Designing a helical minibinder for an Amesbacteria alpha/beta hydrolase

This site on an alpha/beta hydrolase from Candidatus Amesbacteria mixes exposed tryptophans and other nonpolar surfaces with asparagines, basic side chains and open loop backbone. A binder has to cover the greasy parts while finding hydrogen-bond partners for the polar groups it takes out of water. All structures and binding changes here are computed, with a model judging predicted interfaces, and none is measured.

Target sequence: MNLILLGGNNWRNKGWIEEVEKALKPDFDQTWVQYYDHWQVGPALIDMEVEMEKLVKKAAGFGEYIIFGKSAGPILAMRAIKERGLRPGKCVFVGTAVSWGEKQGFEAEKWLEGYAVRTLFIQRAEDQVMTAGELREALNRKGVTNYKFTELPGRSHHYEDIFGLRLMVREFVEEKL

Starting binder, 63 residues: SRLARKIRRTLRRLRRKHRGDARMRRAVAILQRRLRAIEAAGGNQAKPLQKAWNAVENVRIPI

Backbone model:
Amino acid sequence: MNLILLGGNNWRNKGWIEEVEKALKPDFDQTWVQYYDHWQVGPALIDMEVEMEKLVKKAAGFGEYIIFGKSAGPILAMRAIKERGLRPGKCVFVGTAVSWGEKQGFEAEKWLEGYAVRTLFIQRAEDQVMTAGELREALNRKGVTNYKFTELPGRSHHYEDIFGLRLMVREFVEEKL
Amino acid sequence: SRLARKIRRTLRRLRRKHRGDARMRRAVAILQRRLRAIEAAGGNQAKPLQKAWNAVENVRIPI
Repeated sequence: MNLILLGGNNWRNKGWIEEVEKALKPDFDQTWVQYYDHWQVGPALIDMEVEMEKLVKKAAGFGEYIIFGKSAGPILAMRAIKERGLRPGKCVFVGTAVSWGEKQGFEAEKWLEGYAVRTLFIQRAEDQVMTAGELREALNRKGVTNYKFTELPGRSHHYEDIFGLRLMVREFVEEKL
Repeated sequence: SRLARKIRRTLRRLRRKHRGDARMRRAVAILQRRLRAIEAAGGNQAKPLQKAWNAVENVRIPI
């Protein structure tokens, strides 16, 4: 089982997603972090078309894989699944930012339509970008049902407890339906 | 306008707080030029200023 890791929109996610990869690496055969082009140059907003093409190309040769995504990463993954036929075995989505995606003019709620990949959503109750309640409402509104939901306390969009994330990922990956 | 002043103040604070971060300096400079262009263009500025503020938030909050 391989792992693809998708960080958030801001370039400061680079360090964090690299620490997550390091913590998860013992649990997977191969791991791969996608490094967004806009983290280095240009506007401070992910180019979904560019990054979706990179993701699809990597996934095509990557065997069986799970996607770990934070914030904007889930939005990229859901778009690739819907529009390009990406087929991860499971997803783990942390601090999912559907409302942020809509604010940027992305069709993030449309990309949830028909979303059926077995997913663990991890969200702080009062996440300053999108609350756990708001995320649950979006999932219900779009008929998304194939998921487990772990609600964490607090409002920070920074998910700094990487050891806790590792335990939740491992338990979910090993889960039989 | 209130929003233009808020954007300008926030960008100055980000530049000072993150002066060792070249990527932040580049992002702030681009947004400062965008704000000046919006103000110079005149007309109804509410929508362009709201879009500029959203871009500032993408820089300020590590989303």

At the start, the binder's second helix lies against the target's W11 and the stretch from H38 to P43. The end of its third helix and its short tail run along target residues N9 to N13 and reach W100. Each design mutates the best design so far and is compared with it.

The first design combines I30E and I63R. Binder I30 rests on target G42, while the terminal I63 lies against target W100 and hydrogen-bonds through its backbone to N9, N10 and N13. The pair ranks lower and is dropped. E30 finds no stable partner, and R63 moves to the target's N13, H158 and K70, giving up the tail's original bonds. Both mutations put charge in place of nonpolar contact, so either could be responsible.

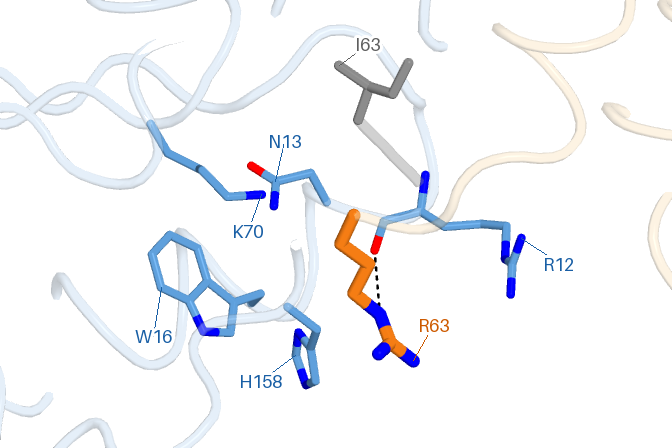
I63R near target N13, K70 and H158, with the old binder overlaid on the new pose, the old side chain in gray, the new one in orange and target residues in blue. Throughout, dashed lines are the polar contacts of just the one model drawn; the text follows the consensus of the predictions, so the two can differ.

Q32E changes a second-helix glutamine that has no lasting contact with the target. The ranking stays about level, and Q32 is retained. The glutamate also makes no contact, which probably explains why its charge matters so little.

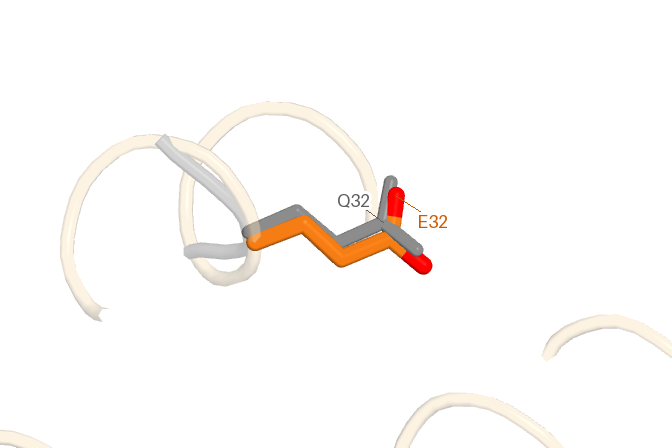
Q32E, with no target residue close enough to draw.

M24V shortens a binder side chain that leans on target W11. This comes out behind in the prediction and is set aside. Valine still touches W11 and a few contacts appear elsewhere, but binder R23 loses its bonds to the backbone of target H38 and G42. A short, branched side chain may seat the helix less well against the indole than flexible methionine does.

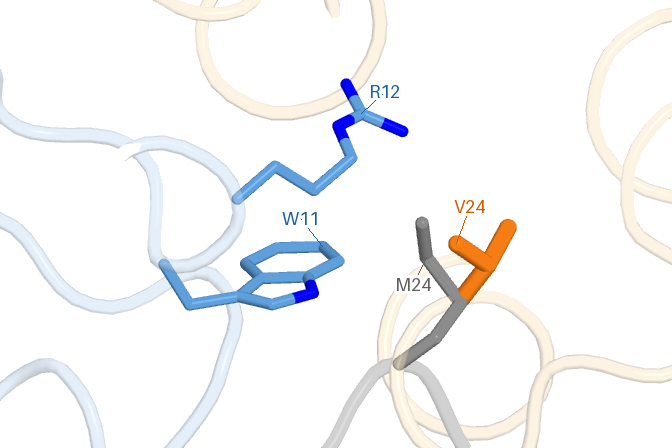
M24V beside target W11 and R12.

R23F is tested with I63L. Binder R23 lies against target W11, Q40 and V41 and bonds to the backbone of H38, W39, G42 and P43, while I63 holds the tail against N9, N10 and W100. The result is a large predicted loss, and neither mutation is kept. The model cannot place this binder reliably, so there are no new contacts to read. Phenylalanine cannot donate arginine's hydrogen bonds, which makes R23F a reasonable suspect, but its effect cannot be separated from that of I63L.

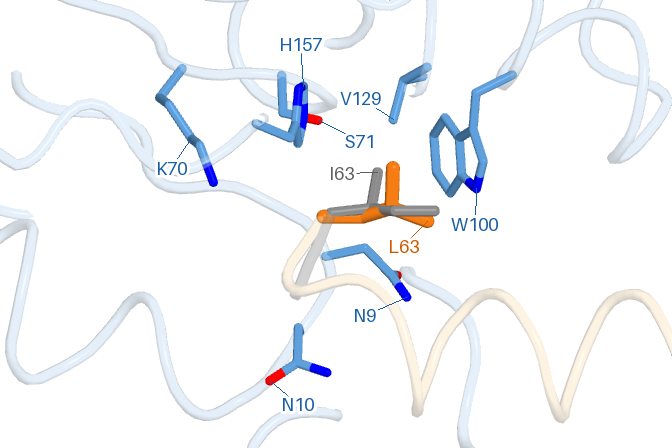
I63L with target N9, N10, W100 and V129 among the surrounding residues.

N54L and R60N both alter the third helix, where binder N54 touches target K103 and R60 makes a backbone hydrogen bond to target R12. The prediction hardly moves, so the starting design stays. L54 and N60 preserve those same contacts. A bond made by the main chain can plausibly survive a change of side chain.

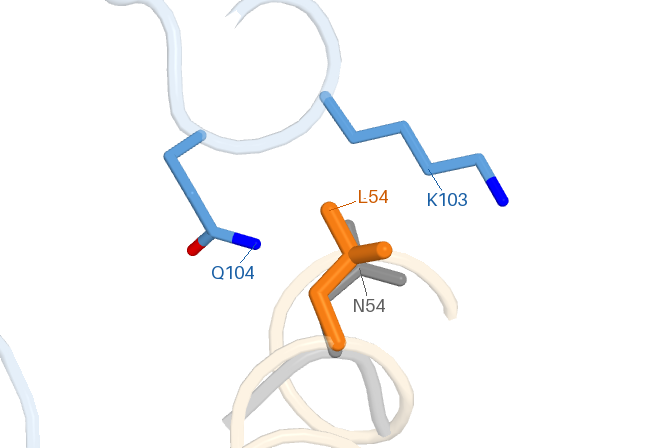
N54L next to target K103 and Q104.

I61V trims a binder residue that only grazes the target's N10, R12, Q128 and V129. It ranks about the same and is not adopted. Valine still brushes N10 and R12, and the missing methyl group apparently contributes little in this pose.

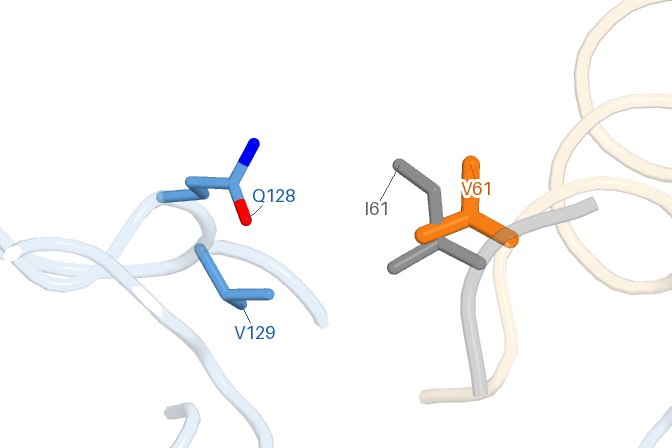
I61V near target Q128 and V129.

N58H replaces a binder asparagine that hydrogen-bonds to target W100 and Q104 and, through its backbone, to N10. The design ranks far lower and is discarded. No trustworthy pose emerges. The imidazole ring may be too bulky, or wrongly shaped, for this polar niche.

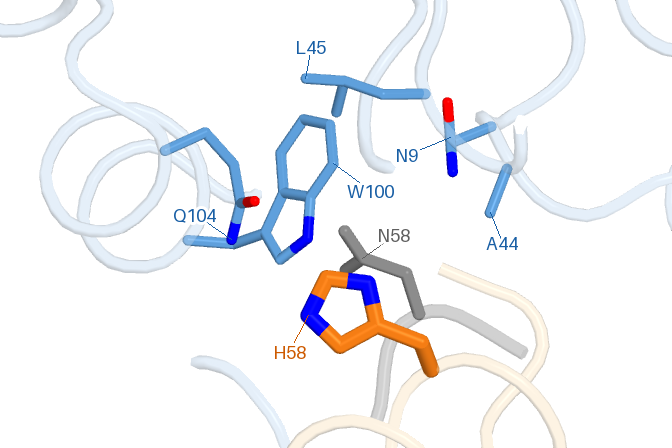
N58H among target N9, L45, W100 and Q104.

V59E puts an acid where the binder's valine sits against target W11, with backbone bonds to N10 and R12. It gives a predicted loss, so valine remains. E59 hydrogen-bonds to W11 and touches P43, but the backbone bond to N10 is gone. The second helix gains contact with target P43 as binder R23 loses some of its bonds. Shielding a carboxylate from water between tryptophan and proline probably costs more than the new bond repays.

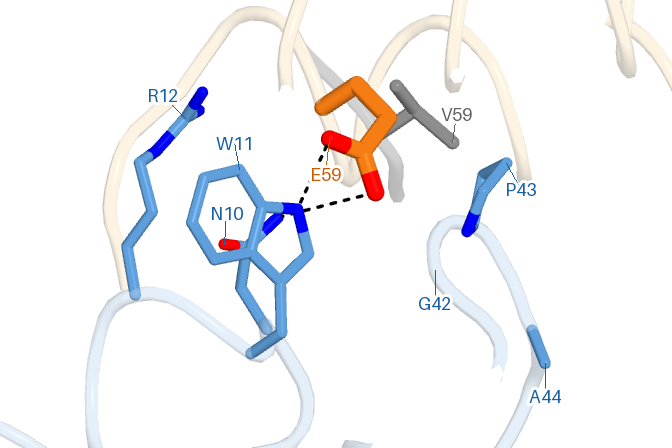
V59E with target N10, W11, R12 and P43.

A55M is paired with P62G. Binder A55 has no settled contact, while P62 rests on target N10 and bonds through its backbone to K70. This design comes out ahead in the prediction and becomes the best design so far. M55 reaches target P43, as do binder A27, I30 and L31, and the backbone of G62 bonds to target N13. Binder R23 gives up some contacts. Methionine may complete a nonpolar cluster around the proline, and glycine may let the tail settle, but neither is tested alone. A similar shift toward P43 accompanies V59E, so that shift is no guarantee of a gain.

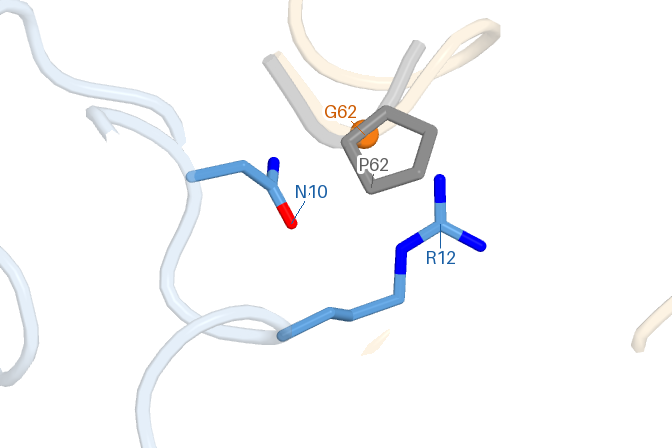
P62G near target N10 and R12.

On this new background, I63S changes the terminal isoleucine, which now lies on target W100 and V129 with backbone bonds to N9 and N13. The mutant ranks lower, and I63 stays. Serine keeps the N9 bond and adds a backbone bond to target S71, but loses N13 and both nonpolar contacts. Binder M55 also leaves P43. The pocket seems to need more hydrocarbon than serine offers.

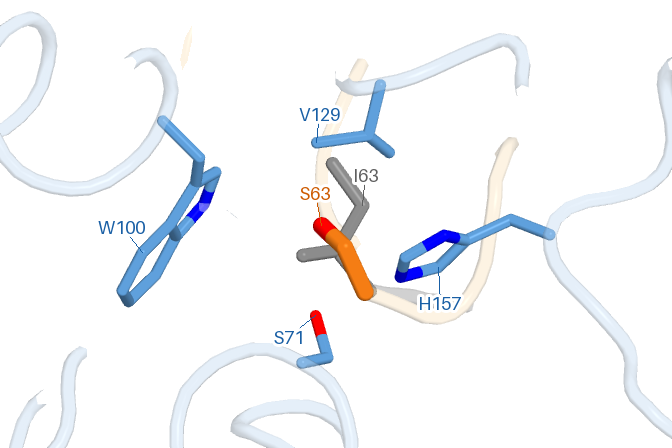
I63S among target S71, W100, V129 and H157.

R16V removes a charge from the binder's first helix, at a position with no persistent target contact. The predicted effect is negligible, and the mutation is not carried forward. Valine makes no contact either. Binder M55 again slips off target P43, which suggests that this particular contact is not essential.

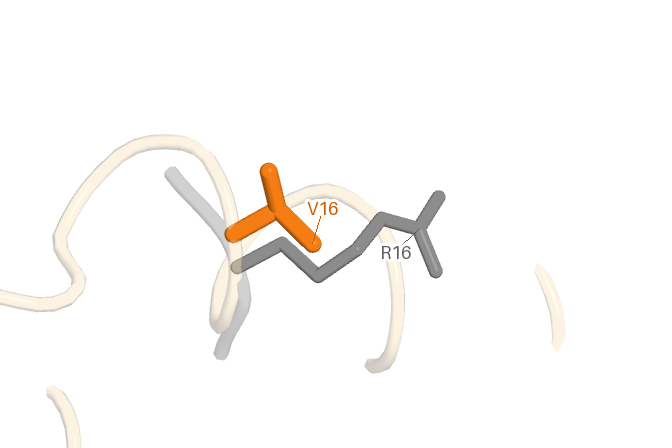
R16V, with no target residue within drawing range.

L31A cuts back a binder leucine that sits against target P43. It falls behind in the prediction and is rejected. Alanine no longer reaches the target, although binder R34 now bonds to the P43 backbone and M55 touches target A44 and L45. These additions apparently cannot replace leucine's cover of the proline ring.

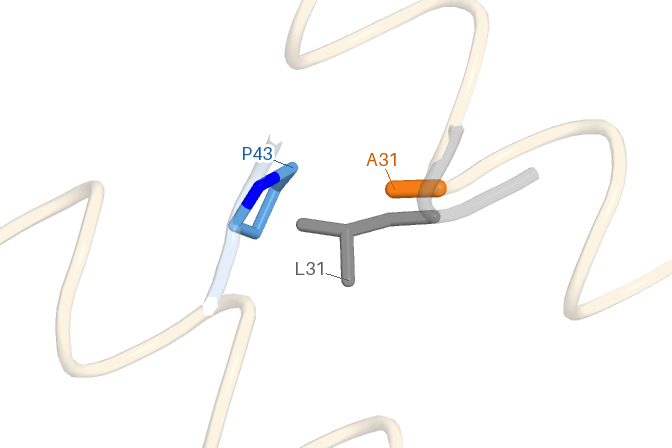
L31A beside target P43.

I30V and I63M are both nonpolar swaps, replacing the binder isoleucines on target P43 and on W100 and V129, respectively. Together they rank lower, so both isoleucines are kept. V30 shifts to target G42, and binder A27 and L31 lose P43, though R23 regains contacts. M63 still meets W100 and V129 but lacks the bond to N13. Either the loosened proline cluster or the altered tail could account for the loss.

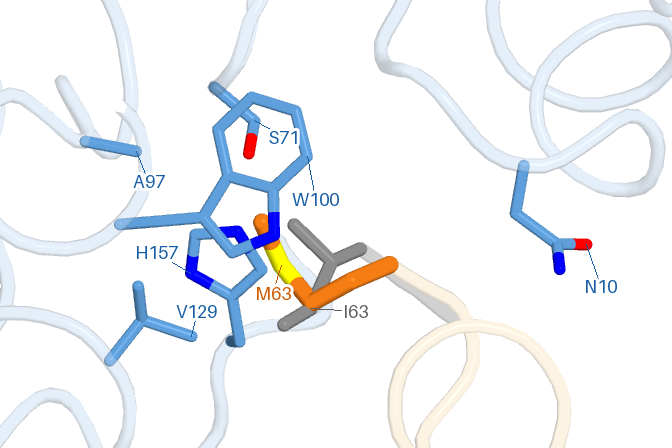
I63M with target N10, S71, W100 and V129 among its neighbours.

N58D swaps an amide for a carboxylate at a binder position that now touches and hydrogen-bonds to target W100. The outcome is a predicted gain, and D58 joins M55 and G62 in the best design so far. Aspartate bonds to target N9 and N10 instead, with a backbone bond to N10 as well, and binder G62 picks up target K70. Aspartate is close to asparagine in size and a stronger acceptor, so it likely suits the donors of this loop in a space that histidine may not fit.

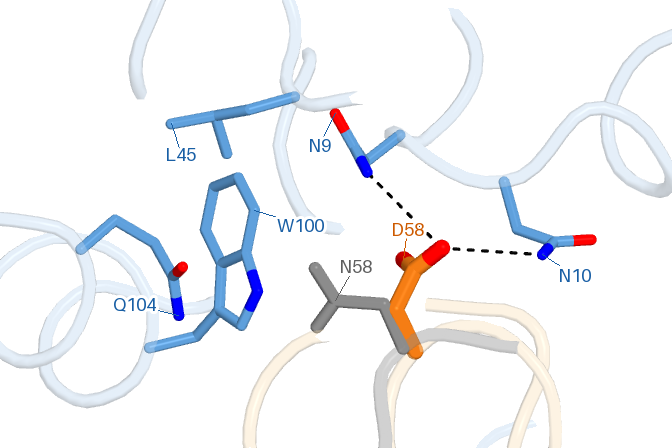
N58D among target N9, N10, W100 and Q104.

R26E and V28I alter second-helix residues that make no regular contact with the target. The ranking is essentially unchanged, and neither is taken up. Both new side chains stay clear of the target. Binder V59 gains target P43 while R23 loses its bond to V41, with no evident net effect.

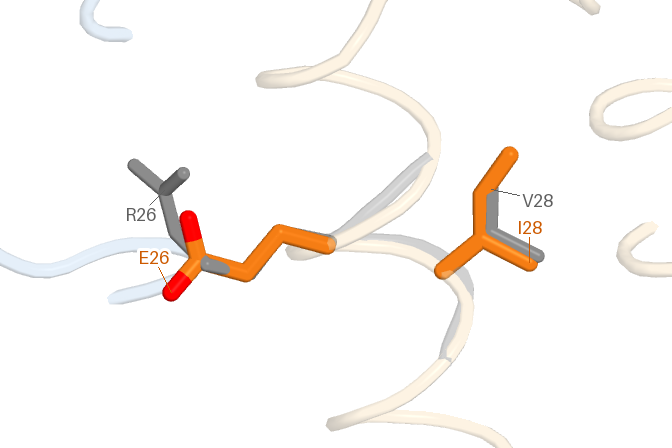
R26E and V28I, with no target residue near enough to show.

Q45T changes a third-helix glutamine that lies away from the interface. It comes out even, so Q45 remains. Threonine likewise finds nothing on the target to engage.

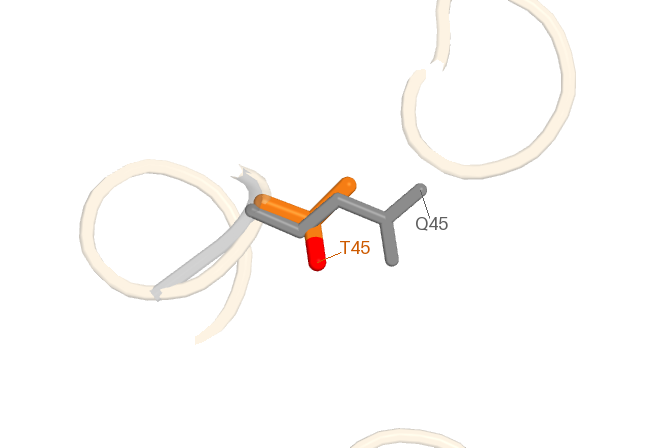
Q45T, with no target residue drawn nearby.

R26E is then tested alone, again replacing an arginine with no steady partner. There is no appreciable predicted change, and it is left out. E26 makes no contact, and the match with the earlier pair suggests that V28I is neutral too.

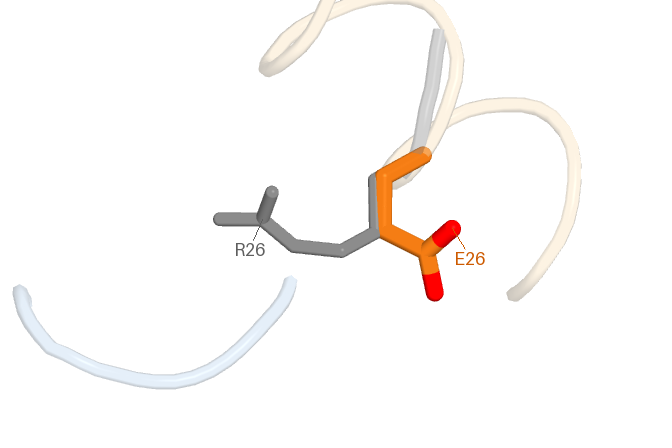
R26E, with no target residue close enough to appear.

V59I enlarges the binder valine that lies on target W11 and bonds through its backbone to R12. The two versions rank about equally, and valine is kept. Isoleucine reproduces both contacts. Set beside V59E, this suggests that nonpolar character matters more here than exact size.

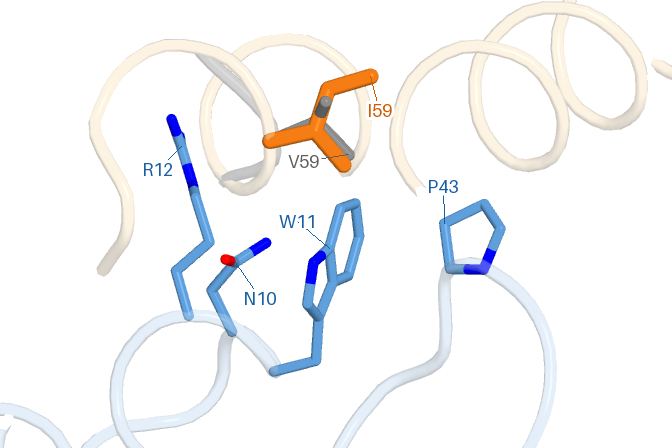
V59I with target N10, W11, R12 and P43.

R60F places an aromatic ring at the binder position whose backbone bonds to target R12. It ranks lower and is not retained. F60 only skims R12 and the bond disappears, while a salt bridge forms between binder E57 and target K103. Asparagine preserved the bond in an earlier design, so arginine itself seems dispensable, and the bulky nonpolar ring may instead disturb the fit.

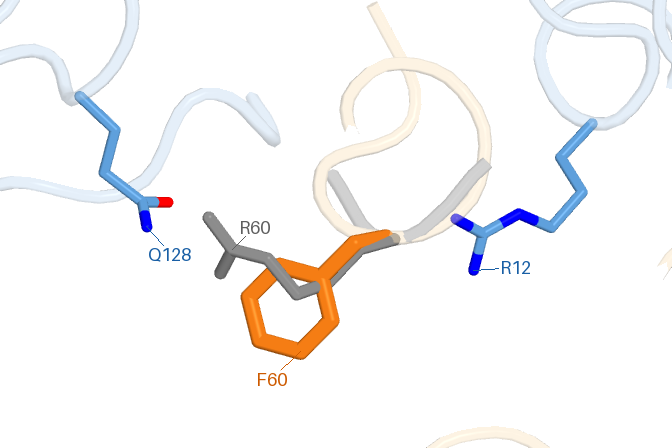
R60F near target R12 and Q128.

The best design overall carries A55M, N58D and P62G. It ranks far higher than the start, and its interface is predicted with confidence.

Final binder: SRLARKIRRTLRRLRRKHRGDARMRRAVAILQRRLRAIEAAGGNQAKPLQKAWNMVEDVRIGI

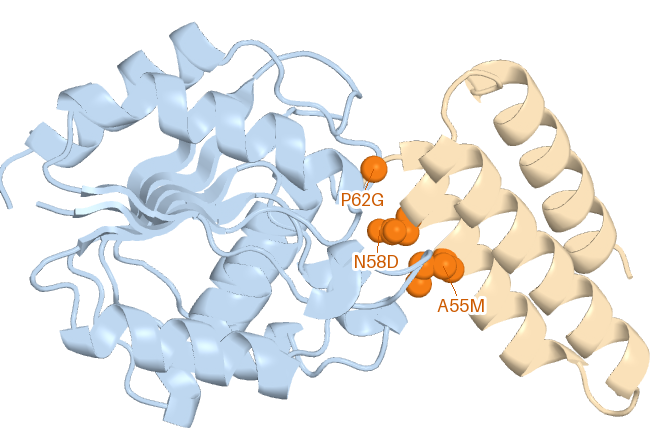
The final complex, with the target in pale blue, the binder in pale orange and the side chains that differ from the start as orange spheres.

The predictions favor nonpolar cover for the target's W11 and P43. On W11, that means methionine over valine at binder position 24, and valine or isoleucine at 59. Around P43, it means leucine at 31, alongside A27, I30 and M55. Binder R23 also lies on W11 and donates hydrogen bonds to the target backbone at W39 and V41, and it is prudent to keep, although it is never mutated alone.

Along target residues N9 to N13, the predictions favor a small acceptor at binder position 58, preferably aspartate, and backbone hydrogen bonds from positions 58 to 63. Glycine at 62 is favored in combination with M55. Binder I61 meets the target's V129, H157 and H158, and the tail does best ending in isoleucine against W100 and V129. The predictions disfavor histidine at 58, an acid at 59, phenylalanine at 60, and small side chains at 31 or 63. Mutations at binder positions 16, 26, 28, 32 and 45, away from the contact surface, make little predicted difference.